Designing a nanobody against a Saccharomonospora ClpS domain

The surface covered by this nanobody is mostly helical, with a hydrophobic patch bordered by charged side chains. It belongs to an adaptor protein ClpS core domain-containing protein from Saccharomonospora. All structures and binding effects here are computed estimates, which only experiments could confirm.

The target sequence is: MPERARWHVDLHDDDVNRFPGVAFVLRHVCGLDKQTGVALADEAQRHGIARVASYPTREEAERVVAEIQLLGVRATVSEGTEPRLVVS

The starting nanobody is: EVQLLESGGGLVQPGGSLRLSCAASGFIVRNYDHSWVRQAPGKGPEWVSGISDDGDDKYYARSVEGRFTISRDNSKNTLYLQMNSLRAEDTAVYYCAKGGGGKLRRSRDSPIHRGQGTLVTVSS

Folding the sequences together gives this model.
Amino acid sequence: MPERARWHVDLHDDDVNRFPGVAFVLRHVCGLDKQTGVALADEAQRHGIARVASYPTREEAERVVAEIQLLGVRATVSEGTEPRLVVS
Amino acid sequence: EVQLLESGGGLVQPGGSLRLSCAASGFIVRNYDHSWVRQAPGKGPEWVSGISDDGDDKYYARSVEGRFTISRDNSKNTLYLQMNSLRAEDTAVYYCAKGGGGKLRRSRDSPIHRGQGTLVTVSS
């Protein structure tokens, strides 16, 4: 059974960034469209956290988080059983 | 080879202004999204501003909006950050960052590149 996307990239609420800026970073790193990125930034503000992408391996998820964090947006990796694929 | 060279940093008093430059080589700046990111001593990176390749849209962090302006000069292949009304909390190393290909966005196309940075110190 493939464990296609059990490593998740989670976006955290960030008091220094505006929703369009967060959406720009998510487009930049994850290929998400602007509307999706704004919705995820809003979810993170409202709930403290939002799942923005998922990958089959921890290494892939960690690489993505490192790139998001290099651009100054707060993100972490988590492990879960609910698969979700990042589509560009 | 992709290279980004930041310049224009220095020591400035609160309320002052600086213009940072980011000279790019090995790629055409018009074709990519770009960001300015800063890192204060002992802190993690903080996204400051971005400019997209599609329609030349500009974005700012809440902490700098109204004070900083991102721009680019495609004829000189150079990005700029105009910083006005500077505050002590703006003290940081500022980096210019190149994103992946703007027209066909894919996370696997290339890693984020950034330069060596330029130090901005805001102190009386």

One helical stretch of the target presents F24, V25, R27 and H28, and another presents R63, E67, L70 and L71. At the start, the binder's framework supplies much of the hydrophobic contact through V37, P45 and W47, while D33 in CDR1 and D53 and D54 in CDR2 form salt bridges with target R27. Each mutant is built on the best design so far, the incumbent, and compared with it. Mutations always refer to the binder.

The mutant S52E/I112V is predicted to bind better and becomes the incumbent. In CDR2, serine 52 hardly reaches the target, whereas glutamate forms salt bridges with target R27 and K34. In CDR3, the smaller valine stays against target E67 and L71 and gains a backbone hydrogen bond to E67. Binder G100 also gains a backbone bond with target H28. Charge pairing and a closer fit may both contribute.

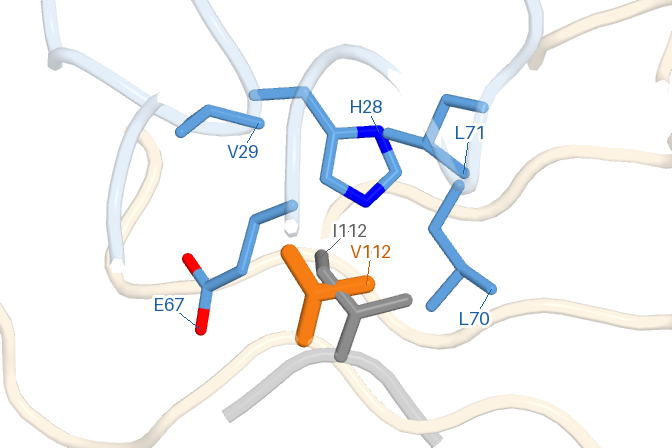
I112V with target H28, V29, E67, L70 and L71; close-ups show the old side chain in gray, the new in orange and target residues in blue. Dashes in these pictures mark polar contacts in a single prediction; a bond that most other predictions lack is treated as absent in the text.

L104R/R108E ranks about level and is not kept. CDR3 position 104 has no lasting target contact with either side chain, and position 108 gives up only a glancing touch on target R63, so these charge changes have little to act on.

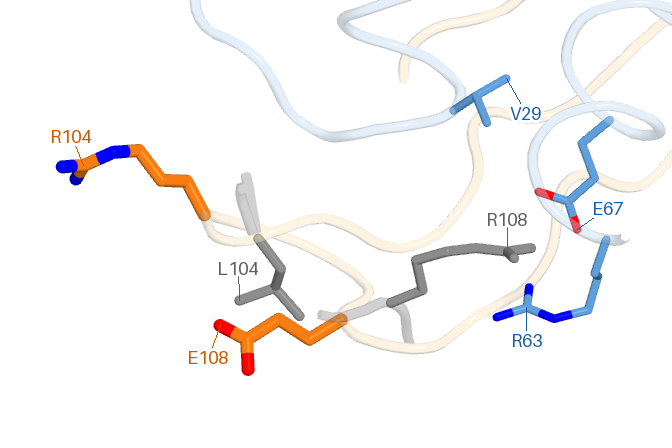
R108E and L104R with target V29, R63 and E67.

With G50N/D57R/G100I, computed binding goes down sharply. No reliable complex emerges, so only the old contacts offer clues. D57 in CDR2 pairs with target K34, which arginine would tend to repel. Binder G50 lies near target F24, and G100 bonds to the backbone of target H28, so added side chains could crowd either site.

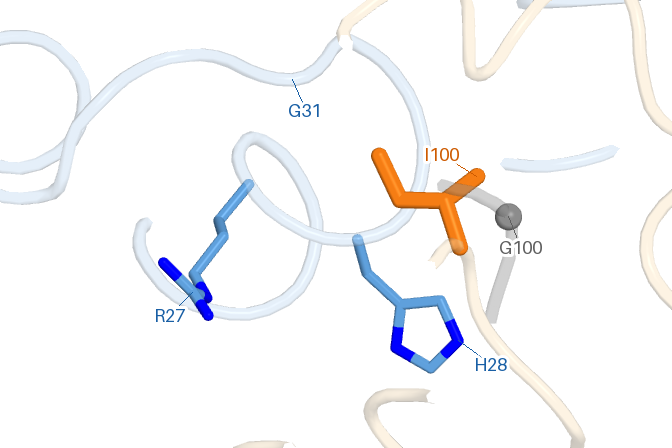
G100I laid onto the incumbent's pose, with target R27, H28 and G31.

G99L/R108E leaves computed binding essentially unchanged, and the incumbent stays. Leucine 99 in CDR3 settles against target F24, H28 and L71, but the backbone hydrogen bonds from binder positions 99 and 100 to H28 disappear. The gain and loss plausibly cancel, while E108 again finds no partner.

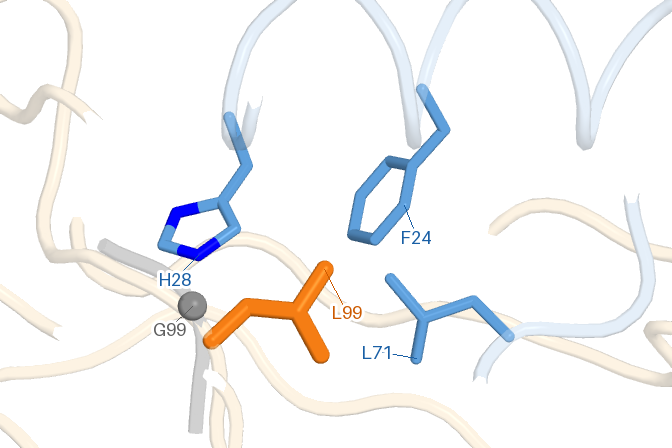
G99L with target F24, H28 and L71.

D33G/H34T/D109G ranks far higher and takes over as incumbent. Glycine 33 gives up the aspartate's salt bridge to target R27 and most of its contact with F24 and H28. In exchange, binder S35 meets target F24, and W47 makes a backbone hydrogen bond with target G72. Position 34 only grazes the target before and after, and 109 in CDR3 stays clear. Removing a side chain at 33 may let the surrounding surface seat better, though the mutations are not tested separately.

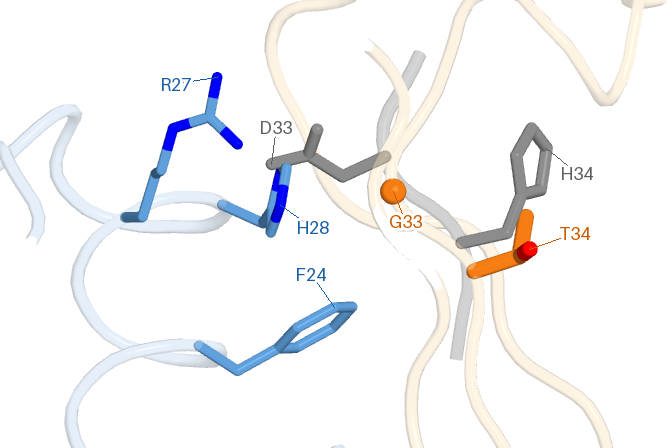
D33G and H34T with target F24, R27 and H28.

G33A/D54Y/R108E is predicted to bind much worse. Alanine 33 presses on target F24 and H28, while binder S35 loses F24 and W47 loses target V25. Tyrosine 54 forfeits the salt bridge to target R27, and position 108 remains out of contact. Even a methyl group at 33 may prop the surfaces apart, although the change at 54 could share the blame.

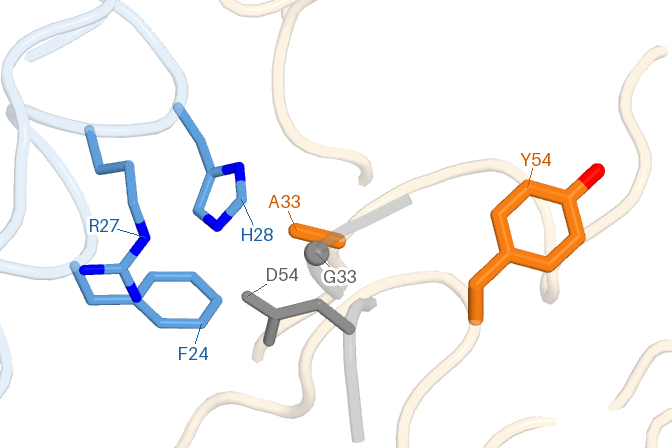
G33A and D54Y with target F24, R27 and H28.

For G33L/I51L, computed binding falls steeply. Leucine 33 lies against target F24, R27 and H28, but binder S35 leaves F24, and the hydrogen bonds from W47 to target G72 and from E52 to target H28 break. Position 51 in CDR2 only brushes the target either way, making bulk at 33 the likelier cause.

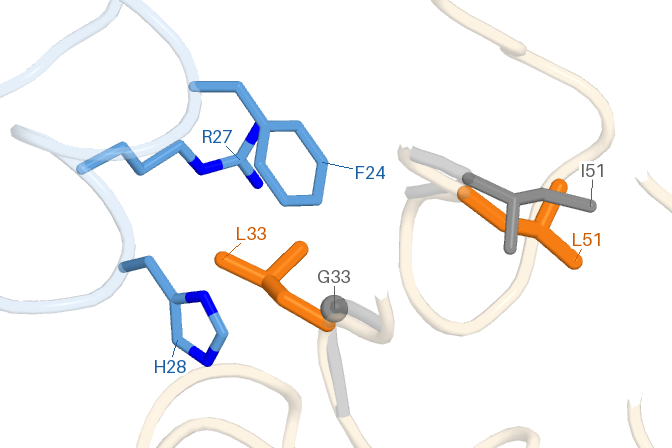
G33L and I51L with target F24, R27 and H28.

S35Q/E52Q/D54Q ranks far lower, and the binder shifts on the target. Neutral amides at 52 and 54 cannot keep the salt bridges to target R27, and Q52 also loses the hydrogen bond to target H28. Glutamine 35 lacks the serine's contact with target F24, and binder W47 leaves target G72. Lost charge and altered shape may both matter.

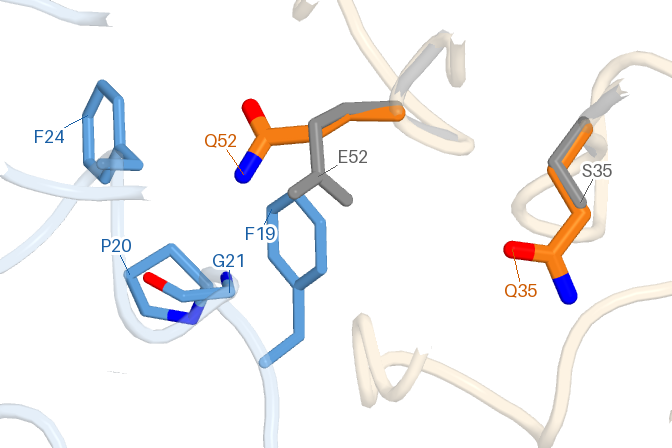
E52Q and S35Q, with the old binder laid onto the new pose, beside target F19, P20, G21 and F24.

T34K/Y59E is predicted to bind about as well as the incumbent, which is retained. In CDR2, glutamate 59 keeps the tyrosine's contact with target P20 and replaces its hydrogen bond to target K34 with a salt bridge, apparently an even trade. The binder's own position 34 still only skims target F24.

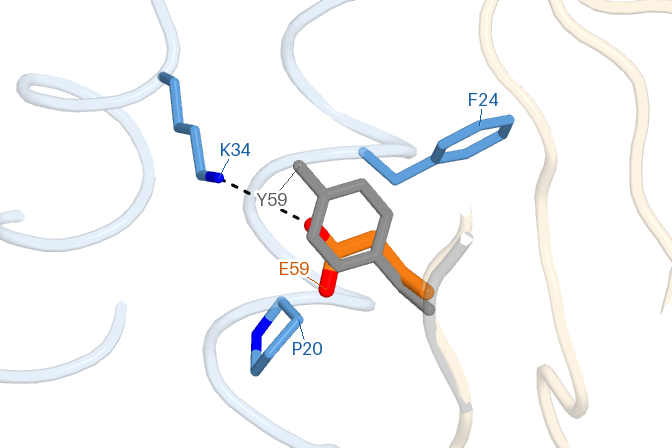
Y59E with target P20, F24 and K34.

Computed binding drops a long way with E52S/Y59M/V112K, and the binder cannot be placed with confidence. Serine cannot reproduce the salt bridge from E52 to target R27, and methionine lacks the tyrosine's hydroxyl for bonding to target K34. Lysine 112 would bring a charge against target L70 and L71, a cost that nearby E67 may not offset.

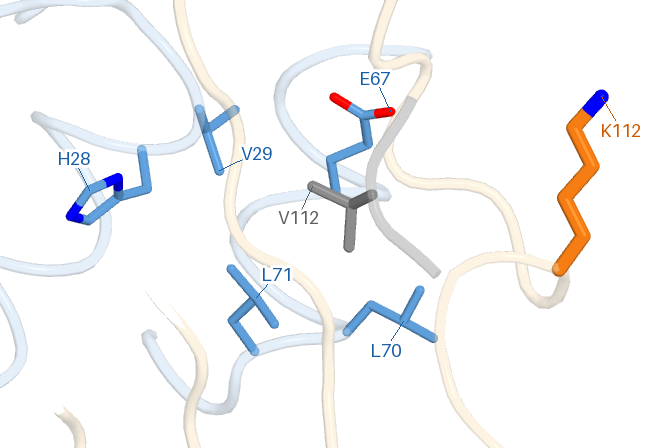
V112K laid onto the incumbent's pose, with target H28, V29, E67, L70 and L71.

G33K/E52Y/G99T ranks far below the incumbent. It yields no dependable structure, but chemistry suggests a reason. Lysine 33 would add bulk and positive charge near target R27 just as tyrosine 52 removes an acidic partner of that arginine. Threonine 99 might also crowd target H28.

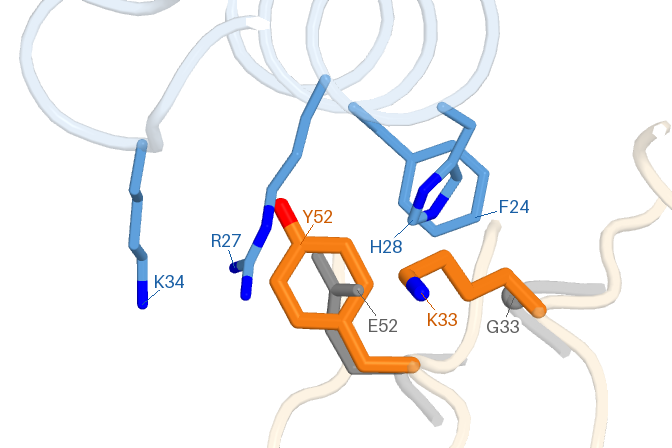
E52Y and G33K with target F24, R27, H28 and K34.

D53P/D54G/S107D makes no appreciable difference to the ranking and is set aside. Both CDR2 aspartates lose their salt bridges to target R27, proline 53 gains contact with target H28, and position 107 in CDR3 remains unengaged. These bridges therefore seem dispensable in this combination, perhaps because binder E52 still pairs with the arginine and the proline compensates.

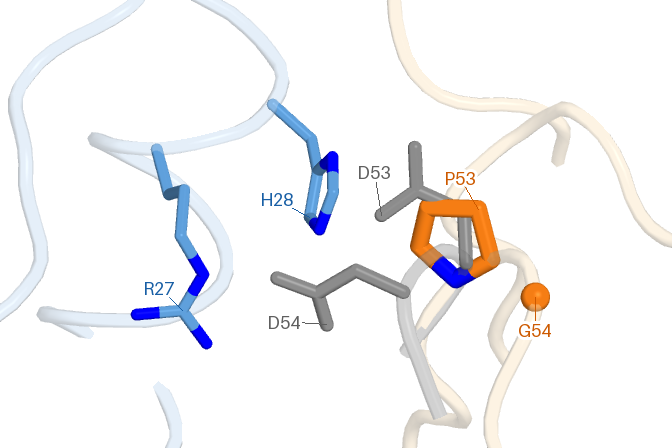
D53P and D54G with target R27 and H28.

G33V/I51L is predicted to bind far worse. Branched valine 33 rests on target F24 and H28, while position 51 stays marginal. Further away, binder W47 loses its hold on target G72, and R114 its hydrogen bond to the backbone of target L70. As with alanine and leucine, contact gained at 33 comes with contact lost elsewhere.

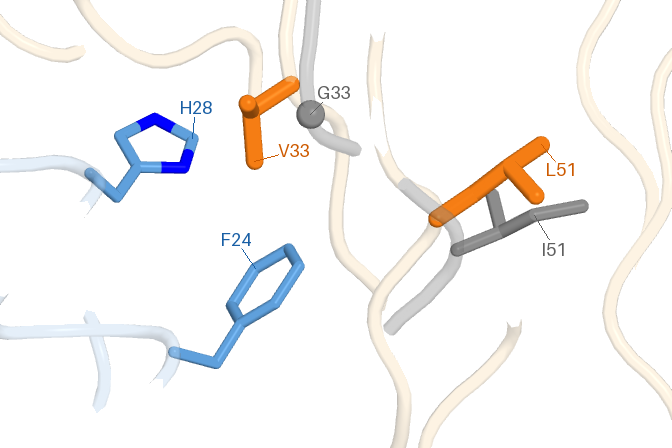
G33V and I51L with target F24 and H28.

With D53I/V112Y, the design ranks much lower. Isoleucine 53 gives up the salt bridge to target R27 and scarcely meets H28. Tyrosine 112 covers target E67, L70 and L71 as valine does, but without the backbone hydrogen bond, and binder W47 loses target V25 and G72. Since D53 can be replaced in another mutant without evident cost, the large ring is a reasonable suspect.

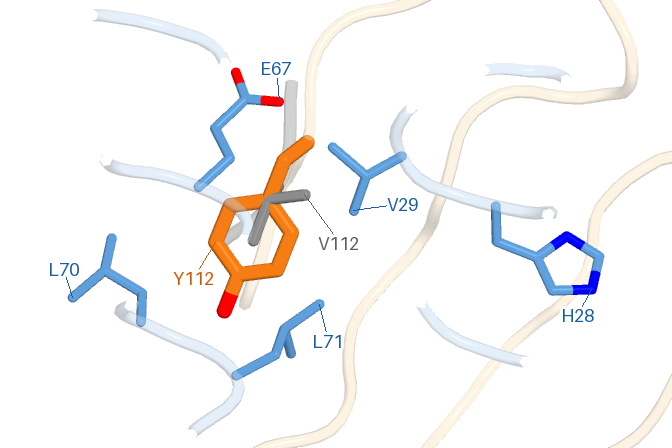
V112Y with target H28, V29, E67, L70 and L71.

Computed binding goes up with K103H/P111R, and both CDR3 mutations join the incumbent. Position 103 has no persistent contact in either form. Proline 111 only grazes target E67, whereas arginine lies against target R63. Arginines can stack despite their like charges, so added packing may outweigh repulsion, but the contacts do not fully explain the gain.

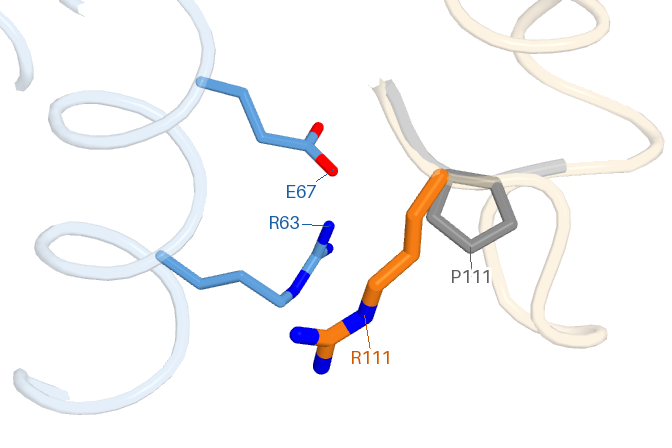
P111R with target R63 and E67.

D54L/R111Y is predicted to bind worse. Tyrosine 111 still lies against target R63, now without the like charge, but leucine 54 loses the salt bridge to target R27, and binder Y59 loses its hydrogen bond to target K34. The same losses are tolerated in the mutant carrying D54G, so they are an incomplete explanation.

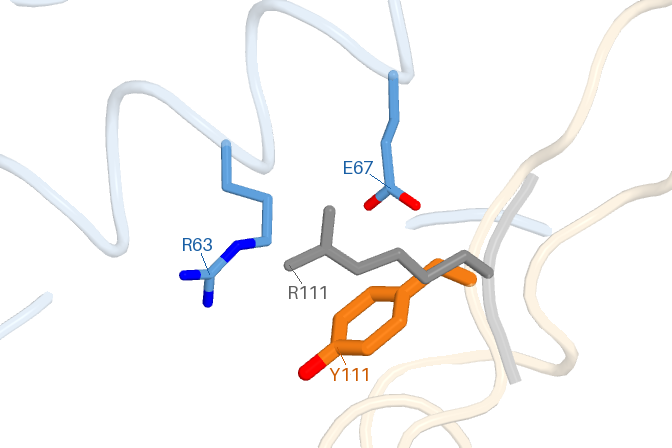
R111Y with target R63 and E67.

G50N/E52D ranks lower. The shorter aspartate keeps the polar links to target R27 and H28 and adds a salt bridge to K34, but no longer covers target F24. Asparagine 50 now meets that ring, while binder W47 loses both F24 and V25. Preserving charge appears insufficient when hydrophobic packing is disturbed.

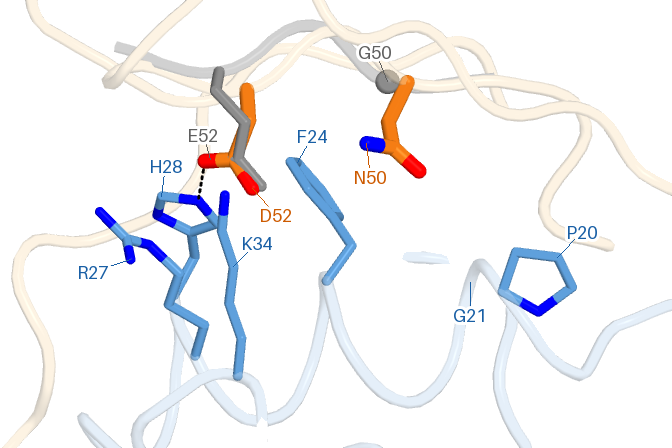
E52D and G50N with target P20, G21, F24, R27, H28 and K34.

G33L/S35E sends computed binding far down, leaving no trustworthy pose. In the incumbent, these small CDR1 residues both face target F24. Leucine probably crowds the site, and glutamate would put a charge against a hydrophobic ring.

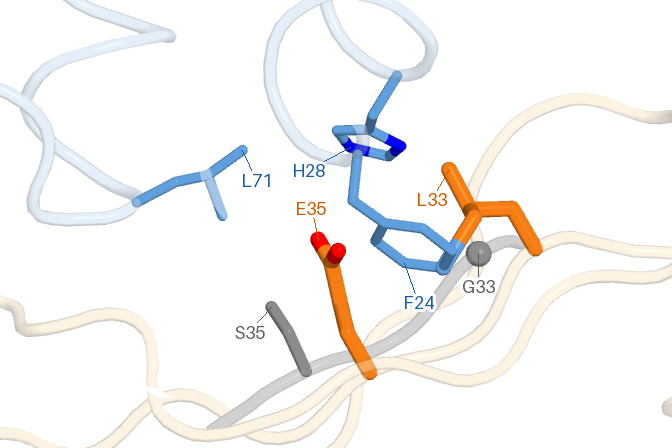
G33L and S35E with target F24, H28 and L71.

R106Y/V112I is predicted to bind worse than the incumbent. In CDR3, tyrosine 106 loses the arginine's contact with target V29. Isoleucine 112 reaches V29 and keeps the backbone bond to target E67, but leaves L70, and binder W47 loses its backbone bond to target G72. This fits a preference for valine at 112, though the loss at 106 may matter too.

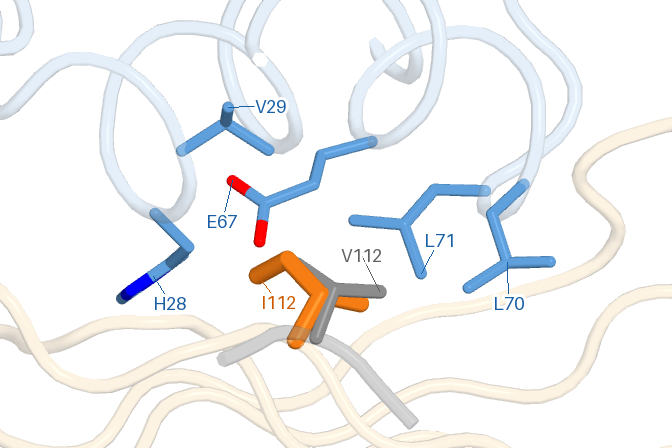
V112I with target H28, V29, E67, L70 and L71.

The best design overall carries D33G/H34T/S52E/K103H/D109G/P111R/I112V. It ranks far higher than the start, and its interface is predicted with confidence.

Its sequence is: EVQLLESGGGLVQPGGSLRLSCAASGFIVRNYGTSWVRQAPGKGPEWVSGIEDDGDDKYYARSVEGRFTISRDNSKNTLYLQMNSLRAEDTAVYYCAKGGGGHLRRSRGSRVHRGQGTLVTVSS

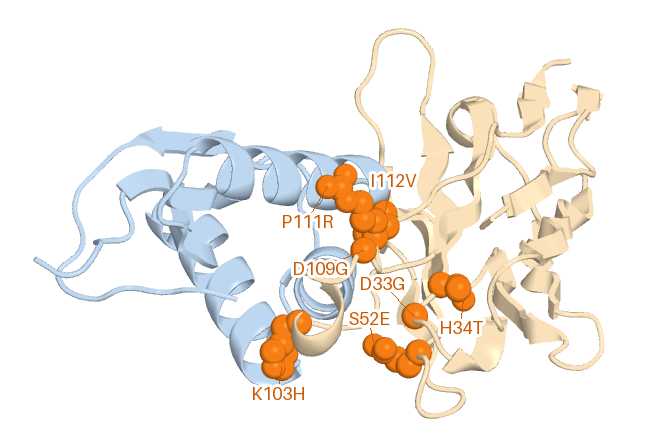
The final complex, with the target in pale blue, the binder in pale orange and side chains that differ from the start as orange spheres.

The predictions favor a binder that sits closely over target F24 and H28, with glycine at 33 and small residues at 35 and 50. Binder W47 supplies a broad aromatic surface for target P20, G21, F24 and V25, while V37, V112 and R114 cover target L70 and L71. Backbone hydrogen bonds from binder W47, G100 and V112 reach target G72, H28 and E67, respectively. At 52, glutamate is favored, with the charge to pair with target R27 and the length to lie against F24. Binder D53 and D54 support it but seem more replaceable, and at the edges Y59, R106 and R111 meet target P20, V29 and R63.

Because every mutant combines mutations, these preferences remain inferences. The predictions argue against any side chain at 33, long polar residues at 35, loss of the acid at 52, and bulk or charge at 112. Above all, they disfavor adding a local contact at the expense of the fit across the rest of the interface.